Side-chain changes in a nanobody modelled against toxin ParE1

Target, toxin ParE1 from Devosia: MRFSLNYKAVMPMRAIDLKPLAREDWRGIWDHGIENWSATTAKSYYNRIANRLEDLAVGKLIGLPAYNYPGVLKSLIGSHAIYFRIEPKTLTVLRILHQGMDVGKNL

Starting nanobody (VHH), numbered sequentially along the chain: QVQLVESGGGLVQAGGSLRLSCAASGFTFEPSIKAWYRQAPGKEREWVAAILSRRNELKYADSVKGRFTISRDNAKNTVYLQMNSLKPEDTAVYYCYVFSMSTYWGQGTQVTVSA

The predicted pose of the binder on its target:
């Protein structure tokens, strides 16, 4: 009988594919941060989103189902929600929306 | 416009070494994820190694751990893959990948490892 390890194996890193609307969402977050916060704070918030995407891509975190959107997951970070799909080799980012936004109008 | 150009591929005997380079031209944001992928004939592209933006954490696929080292030179905007103890199974086209608010792929460089 082969022993199985009781901890998660190192997962292959998924390539992150940022769809055009998600890229524009993130650009807008960056632009707003530069205009309305310090450069240091804007960069820190950028890093939080980037780090979350890394954790999702390497399998350190899993998303929650996006209610009423089959196959779509979400992950909350700061004041935003990242909406994405997971495939064996790709993490596809659909949107990065402020948590106060109406998902039905923006997905 | 960001472009990624790989170099350093070639033909090498098993047990040999190669160093791949990926030079980025144009503007890239920091922090970024930098990685290498490879695709062997008739197979899907697979991940090899990455530098994550968080504390520059290094990650390797199990098949290359201990043999390959990913590194970077931010002043030259360049990512490297040092490949040691090469095996015929490492034969593939190697692609550079950068993620920084957008996804960038290089055109690839061929690595061929002969028995």
């Amino acid at each position: 009988m082969r022993f199985s390890l009781n901890y998660k194996a190192v997962m292959p890193m998924r390539a992150i594919d940022l769809k055009p609307l998600a890229r524009e969402d993130w650009r807008g977050i960056w632009d707003h941060g530069i205009e309305n916060w310090s450069a240091t704070t804007a960069k820190s918030y950028y890093n939080r989103i980037a780090n979350r995407l890394e954790d999702l891509a390497v399998g350190k975190l899993i998303g929650l189902p996006a209610y009423n959107y089959p196959g779509v997951l979400k992950s909350l970070i700061g004041s935003h929600a990242i909406y994405f799909r997971i495939e064996p080799k790709t993490l596809t980012v659909l949107r990065i929306l402020h948590q106060g936004m109406d998902v039905g109008k923006n997905l | 416009q960001v472009q990624l150009v790989e170099s350093g591929g070639g033909l090498v005997q098993a047990g040999g070494s190669l160093r791949l380079s990926c030079a980025a031209s144009g503007f890239t944001f920091e922090p970024s994820i930098k990685a290498w992928y490879r695709q062997a004939p008739g197979k899907e592209r697979e991940w090899v190694a990455a530098i994550l933006s968080r504390r520059n954490e290094l990650k390797y696929a199990d098949s290359v751990k201990g043999r390959f080292t990913i590194s970077r030179d931010n002043a030259k905007n360049t990512v490297y893959l040092q490949m040691n103890s090469l095996k015929p199974e490492d034969t593939a086209v190697y692609y550079c990948y950068v993620f920084s608010m957008s996804t960038y792929w290089g055109q690839g460089t061929q690595v061929t490892v002969s028995a």

No experiment stands behind the structures or binding outcomes described here; all are computed predictions.

Trial 1. Relative to the starting design, the first reference, Y97F was predicted to bind worse. In CDR3, Y97 had rested against target A15 and hydrogen-bonded to the backbone of target I16. Phenylalanine lacks the hydroxyl for that bond, a likely cause, although the variant could not be placed reliably on the target. The change was discarded.

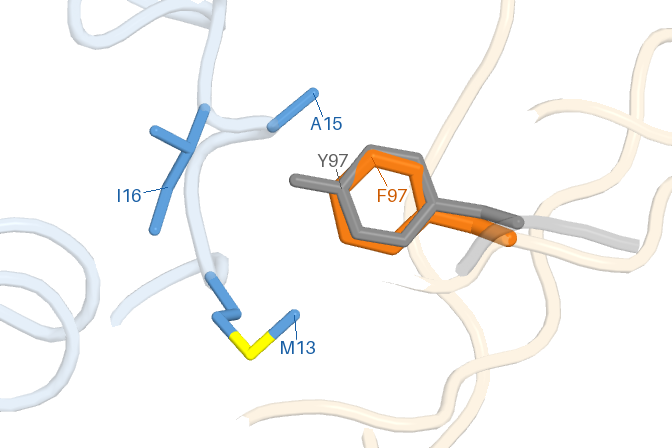
Y97F near target M13, A15 and I16, with the old side chain gray, the new one orange and target residues blue. In every panel, a dashed line is a polar contact in that particular model; the description keeps to bonds found in a majority of the models.

Trial 2. Introduced together into CDR3, F99K and S100D gave a severely compromised predicted affinity. F99 had lain against the target's hydrophobic I16, L18, W26 and L53, while S100 only grazed target Y46. No dependable complex emerged. Burying a charge in that patch would be costly, but the two changes were not separated, and neither was kept.

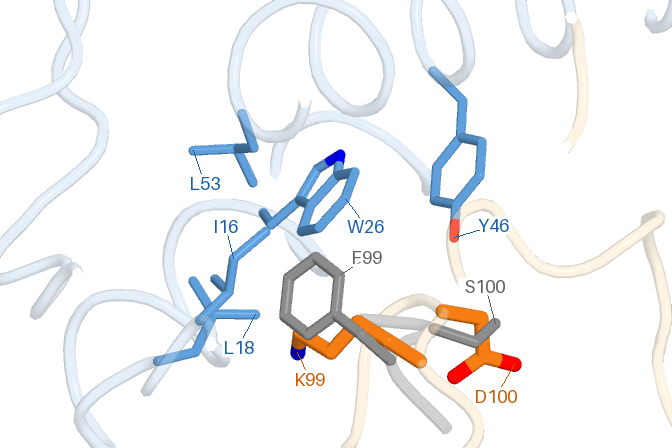
F99K and S100D with target I16, L18, W26, Y46 and L53.

Trial 3. For the F99M and S100I variant, the computed result was a loss of binding relative to the reference. Its placement was again uncertain. Methionine preserved the hydrophobic character of binder position 99 but may have been a poor substitute for a flat, rigid ring; the branched I100 could also have contributed. Both were dropped.

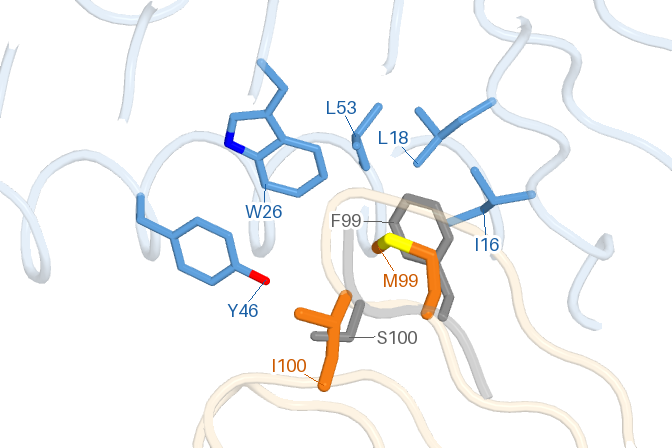
F99M and S100I with target I16, L18, W26, Y46 and L53.

Trial 4. Compared with the reference, F29Y with L52F was predicted to bind better. In CDR1, F29 had only skimmed target Y46, whereas Y29 lay against both W30 and Y46. In CDR2, F52 extended the leucine's contact with target V58 to M13 and E54. Binder S53 lost its hydrogen bonds to target E54, and binder S32 gained one. Broader aromatic contact plausibly explained the gain, and the pair entered the reference.

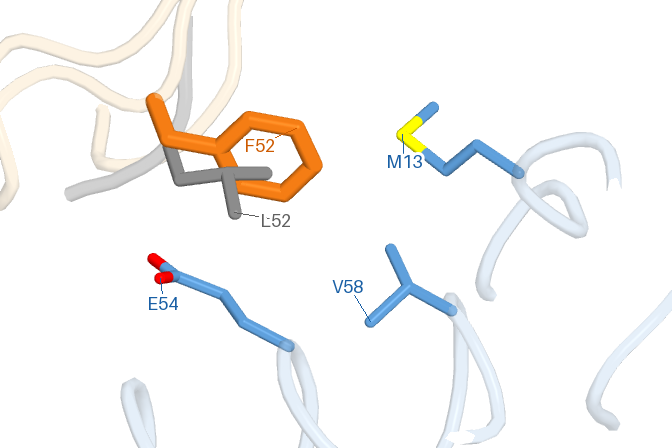
L52F with target M13, E54 and V58.

Trial 5. Placed in CDR3, Y97I gave a sharply reduced predicted affinity and was discarded. The tyrosine had contacted target M13 and A15 and bonded to the I16 backbone. No reliable arrangement was found for the variant, but isoleucine offers neither hydroxyl nor ring, so, with trial 1, the result suggested that both mattered.

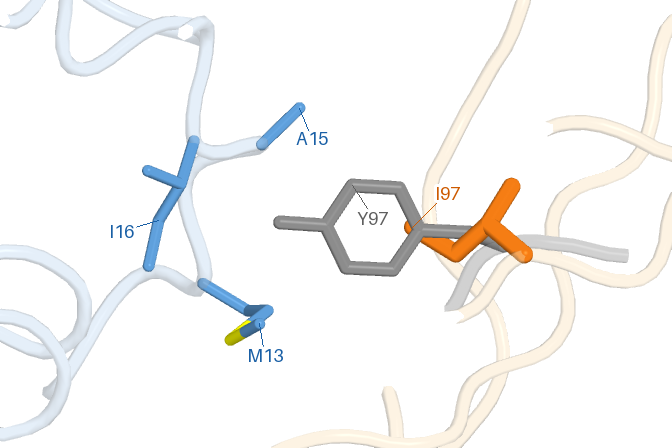
Y97I with target M13, A15 and I16.

Trial 6. Modelled binding of the Y29V and F52Y variant showed a large loss, and neither change was retained. Valine was probably too short to span target W30 and Y46 as Y29 had, and Y52 added a hydroxyl to a ring that had sat against target M13, E54 and V58. With no trustworthy complex, either explanation remained tentative.

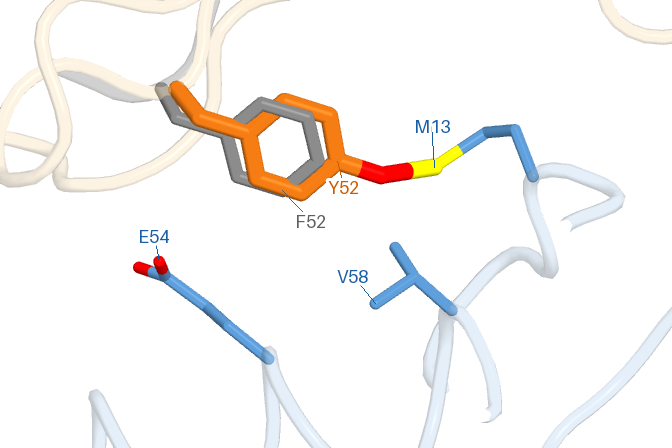
F52Y with target M13, E54 and V58.

Trial 7. Relative to the reference, R54N was predicted to bind better and was carried forward. Like the arginine, this CDR2 asparagine touched target N47 and hydrogen-bonded to target N51, while binder A50 lost contact with target M13. The contacts did not explain the gain, though a short, neutral amide may make the same bond with less loss of flexibility.

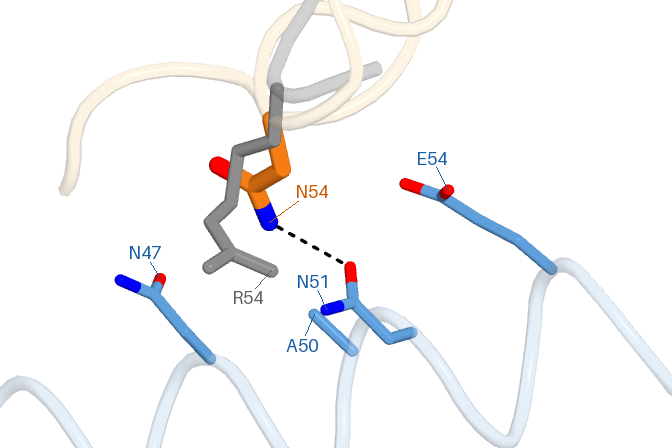
R54N with target N47, A50, N51 and E54.

Trial 8. Introduced into CDR1, Y29F and S32G weakened the predicted affinity and were dropped. F29 kept the tyrosine's contact with target W30 but lost Y46. S32 had only brushed target A50 and E54, and G32 brushed E54 alone. Reduced aromatic contact or a loop loosened by glycine could have been responsible.

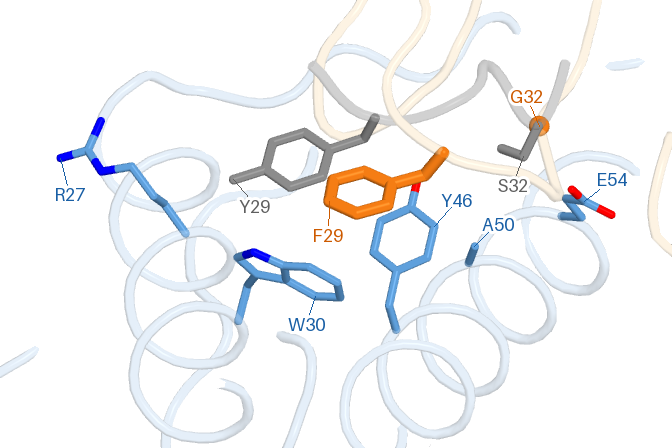
Y29F and S32G with target R27, W30, Y46, A50 and E54.

Trial 9. For the E30P and I33L variant, the computed result was a gain in binding. In CDR1, E30 had scarcely reached target Y46, whereas P30 nestled against W30, K43 and Y46 and made a backbone hydrogen bond to Y46. L33 kept the isoleucine's contacts with target M13 and E54 and added a backbone bond to E54. Proline may have steadied the loop, but its share was not isolated. Both changes joined the reference.

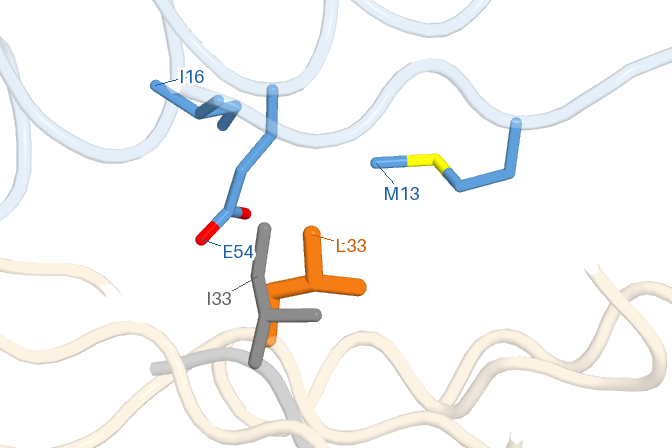
I33L with target M13, I16 and E54.

Trial 10. Against this reference, E57D with F99I was predicted to bind worse. In CDR2, D57 lost the glutamate's marginal contact with target K60. I99 still met target I16 and W26 but no longer L18, A50 or L53, suggesting an underfilled hydrophobic patch. Binder S32 and L33 also lost their hydrogen bonds to target E54. The pair was discarded.

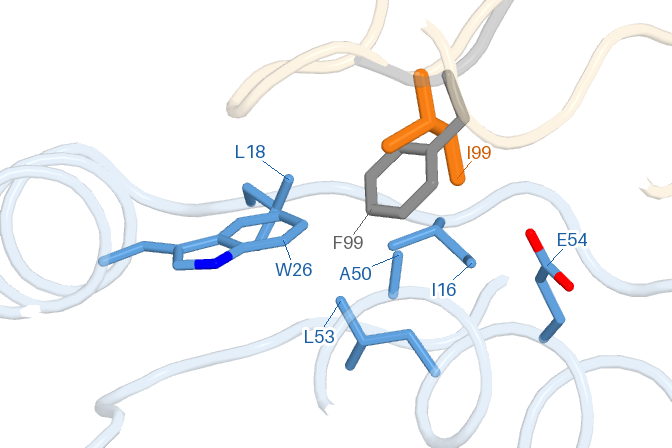
F99I with target I16, L18, W26, A50, L53 and E54.

Trial 11. Introduced together, L33G and T103E gave a much weaker predicted affinity and were not kept. Lacking a side chain, G33 left target M13 and hardly met E54. In CDR3, E103 lost the threonine's hydrogen bond to the target I16 backbone, and framework Y37 lost its bond to target A15. New bonds from binder S53 to target N51 and E54 apparently did not compensate.

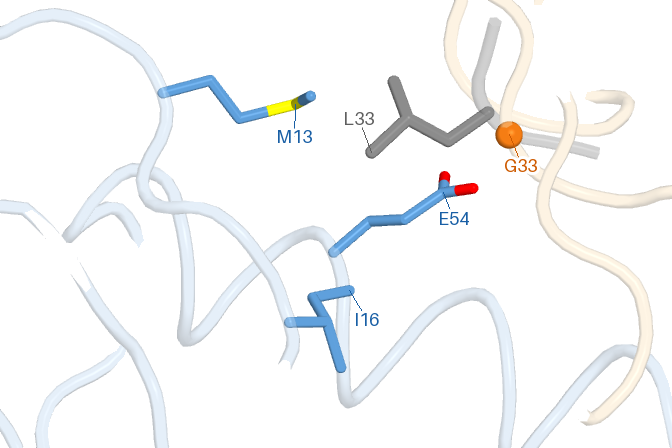
L33G with target M13, I16 and E54.

Trial 12. Modelled binding of the M101F and T103Y variant fell far below the reference. In CDR3, F101 added target W30 to the methionine's contacts with W26, R27 and Y46, but lost its backbone bond to Y46. Y103 lay against target I16 and D17 without the threonine's hydrogen bond. The bulkier rings seemed to trade hydrogen bonds for surface contact, and both were dropped.

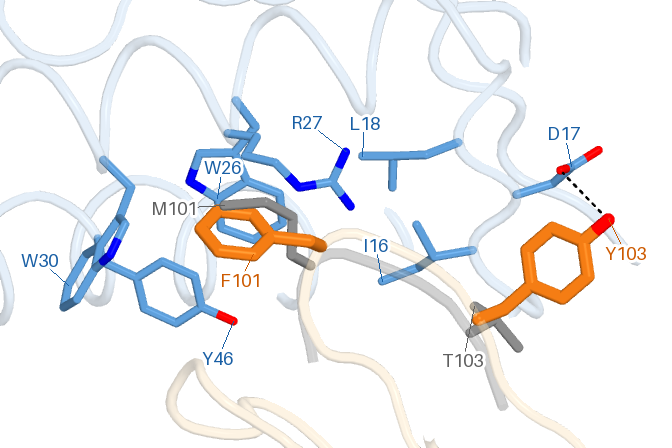
M101F and T103Y with target I16, D17, L18, W26, R27, W30 and Y46.

Trial 13. Relative to the reference, F99W was predicted to bind much worse and was discarded. Tryptophan retained target I16, L18, W26 and L53, lost A50, and bonded to the I16 backbone. However, binder Y37 lost its hydrogen bond to target A15, and binder Y97 its contact there. The larger ring probably disturbed the neighbouring fit along the target strand.

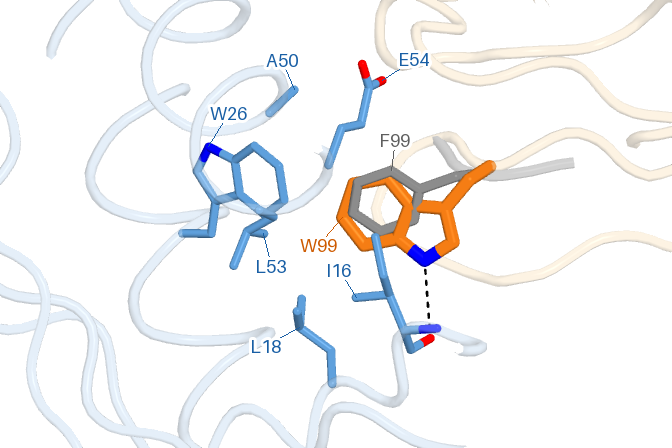
F99W with target I16, L18, W26, A50, L53 and E54.

Trial 14. Together, S32D and R55Y gave a severely compromised predicted affinity. Binder S32 had hydrogen-bonded to target E54, whereas D32 lay against Y46 and A50. In CDR2, R55 had formed salt bridges with target E54 and D55, while Y55 made no lasting contact. Removing a positive charge and adding a negative one near these acids was presumably unfavorable, and neither change was kept.

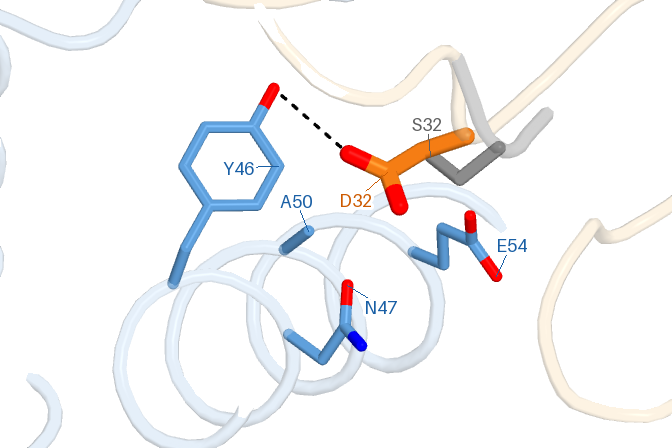
S32D with target Y46, N47, A50 and E54.

Trial 15. For the E57Y and M101F variant, the computed result was a loss of binding. Y57 found no stable partner where the glutamate had grazed target K60. F101 again reached target W30, this time keeping the backbone bond to Y46, but binder P30 lost W30, K43 and its own bond to Y46. The ring may have crowded CDR1. The pair was dropped.

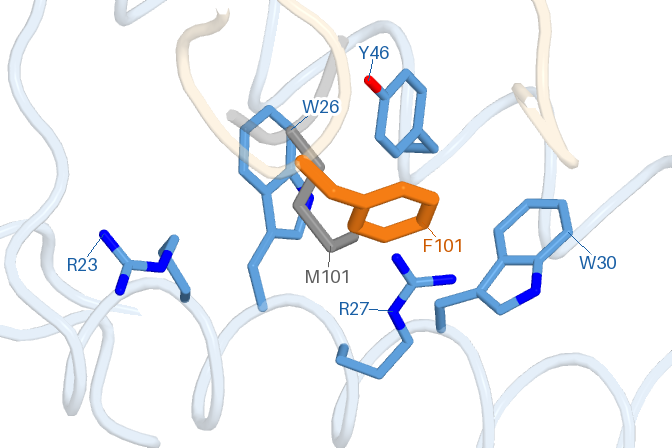
M101F with target R23, W26, R27, W30 and Y46.

Trial 16. Compared with the reference, L33I with E57W was predicted to bind better. The restored I33 kept contact with target M13 and E54, though without the backbone bond. W57 lay against target K60, which the glutamate had hardly reached, and binder R55 was no longer close to that like charge. A broad indole suits lysine's long side chain and may have helped, but it was not tested alone. Both changes were carried forward.

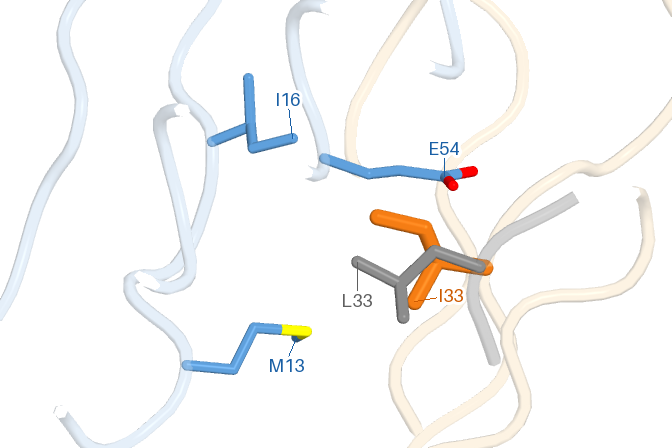
L33I with target M13, I16 and E54.

Trial 17. Introduced alone, F99I gave a greatly reduced predicted affinity and was discarded. As in trial 10, isoleucine reached target I16 and W26 but not L18 or L53. Framework E44 and R45 also disengaged from target K89. With trial 13, this suggested that the patch matched phenylalanine in size and shape.

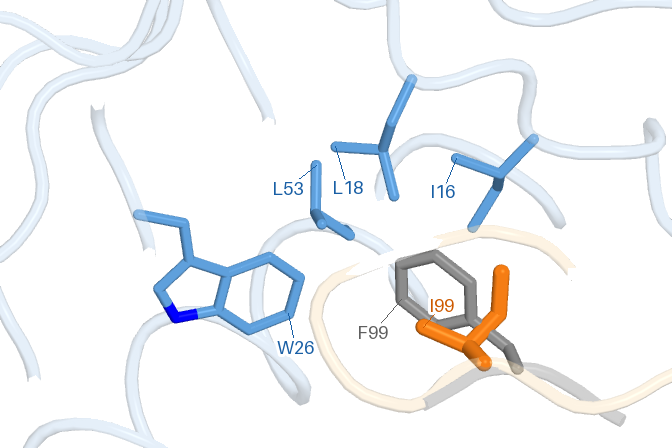
F99I with target I16, L18, W26 and L53.

Trial 18. Modelled binding of the I33W and R55A variant showed a large loss, and the nanobody shifted on the target. W33 touched target M13 and I16 instead of M13 and E54. A55 gave up the arginine's contact with target N51 and its salt bridges to E54 and D55, and binder Y37 lost its bonds to the target backbone. Added bulk, lost charge pairing or both could have been responsible; neither change was kept.

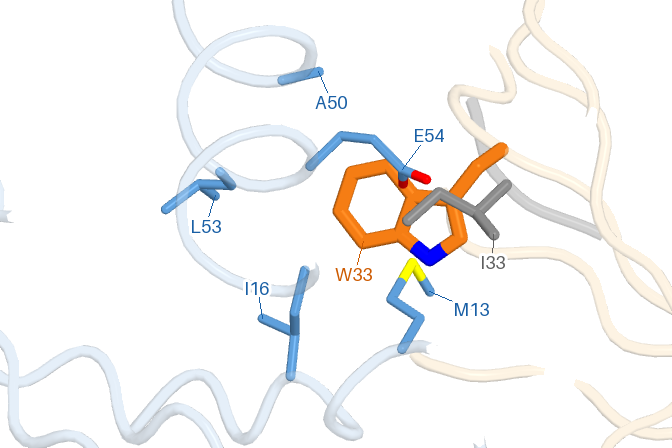
I33W with target M13, I16, A50, L53 and E54.

Trial 19. Relative to the reference, Y29M with Y97F was predicted to bind much worse. M29 preserved the contacts with target W30 and Y46, but F97 left M13, A15 and the I16 backbone and only grazed M11. The nanobody moved, and its Y37 lost the bonds to target M13 and A15. Given trial 1, the missing hydroxyl at position 97 was a likely contributor. Both changes were discarded.

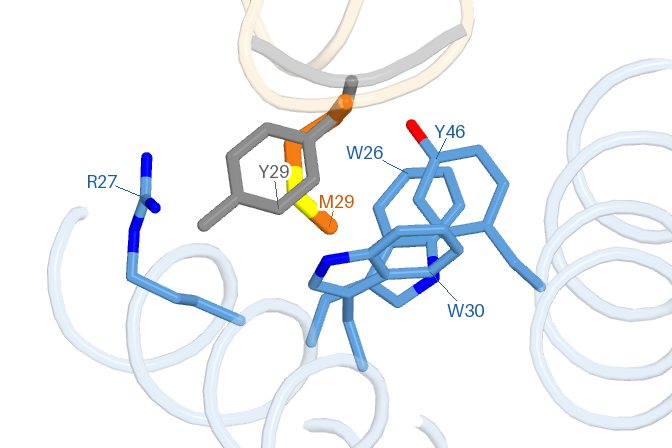
Y29M with target W26, R27, W30 and Y46.

The best design was that of trial 16, carrying F29Y, E30P, L52F, R54N and E57W, with position 33 back at isoleucine. Its interface was modelled confidently, and it was predicted to bind far better than the start.

Final sequence: QVQLVESGGGLVQAGGSLRLSCAASGFTYPPSIKAWYRQAPGKEREWVAAIFSNRNWLKYADSVKGRFTISRDNAKNTVYLQMNSLKPEDTAVYYCYVFSMSTYWGQGTQVTVSA

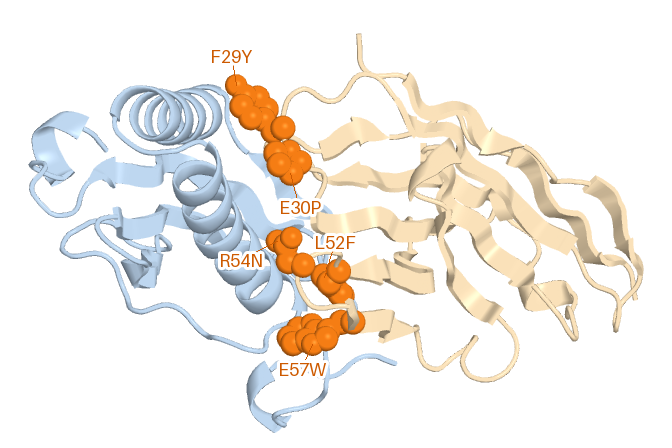
The whole final complex, with the target pale blue, the binder pale orange and side chains that differ from the start as orange spheres.

Overall, the predictions favored hydrogen bonds to the target backbone at M13, A15 and I16, supplied by binder Y37, Y97 and T103, and phenylalanine at binder position 99 against target I16, L18, W26 and L53. The evidence was most direct for Y97 and F99, where single changes were tried. Around target W30 and Y46, the favored set was binder Y29, P30 and a flexible M101. Target M13, E54 and V58 were best served by a medium aliphatic residue at binder position 33 and phenylalanine at 52. The polar helix face suited binder N54 at target N47 and N51 and a positive R55 at E54 and D55, with binder W57 covering nearby K60.

The predictions disfavored removing the binder's Y97 hydroxyl or making position 99 smaller, larger or charged. From paired changes only, they also argued against glycine or tryptophan at 33, aspartate at 32, phenylalanine at 101, and replacing R55 or T103. Extra contact did not suffice when hydrogen bonds or neighbouring contacts were lost.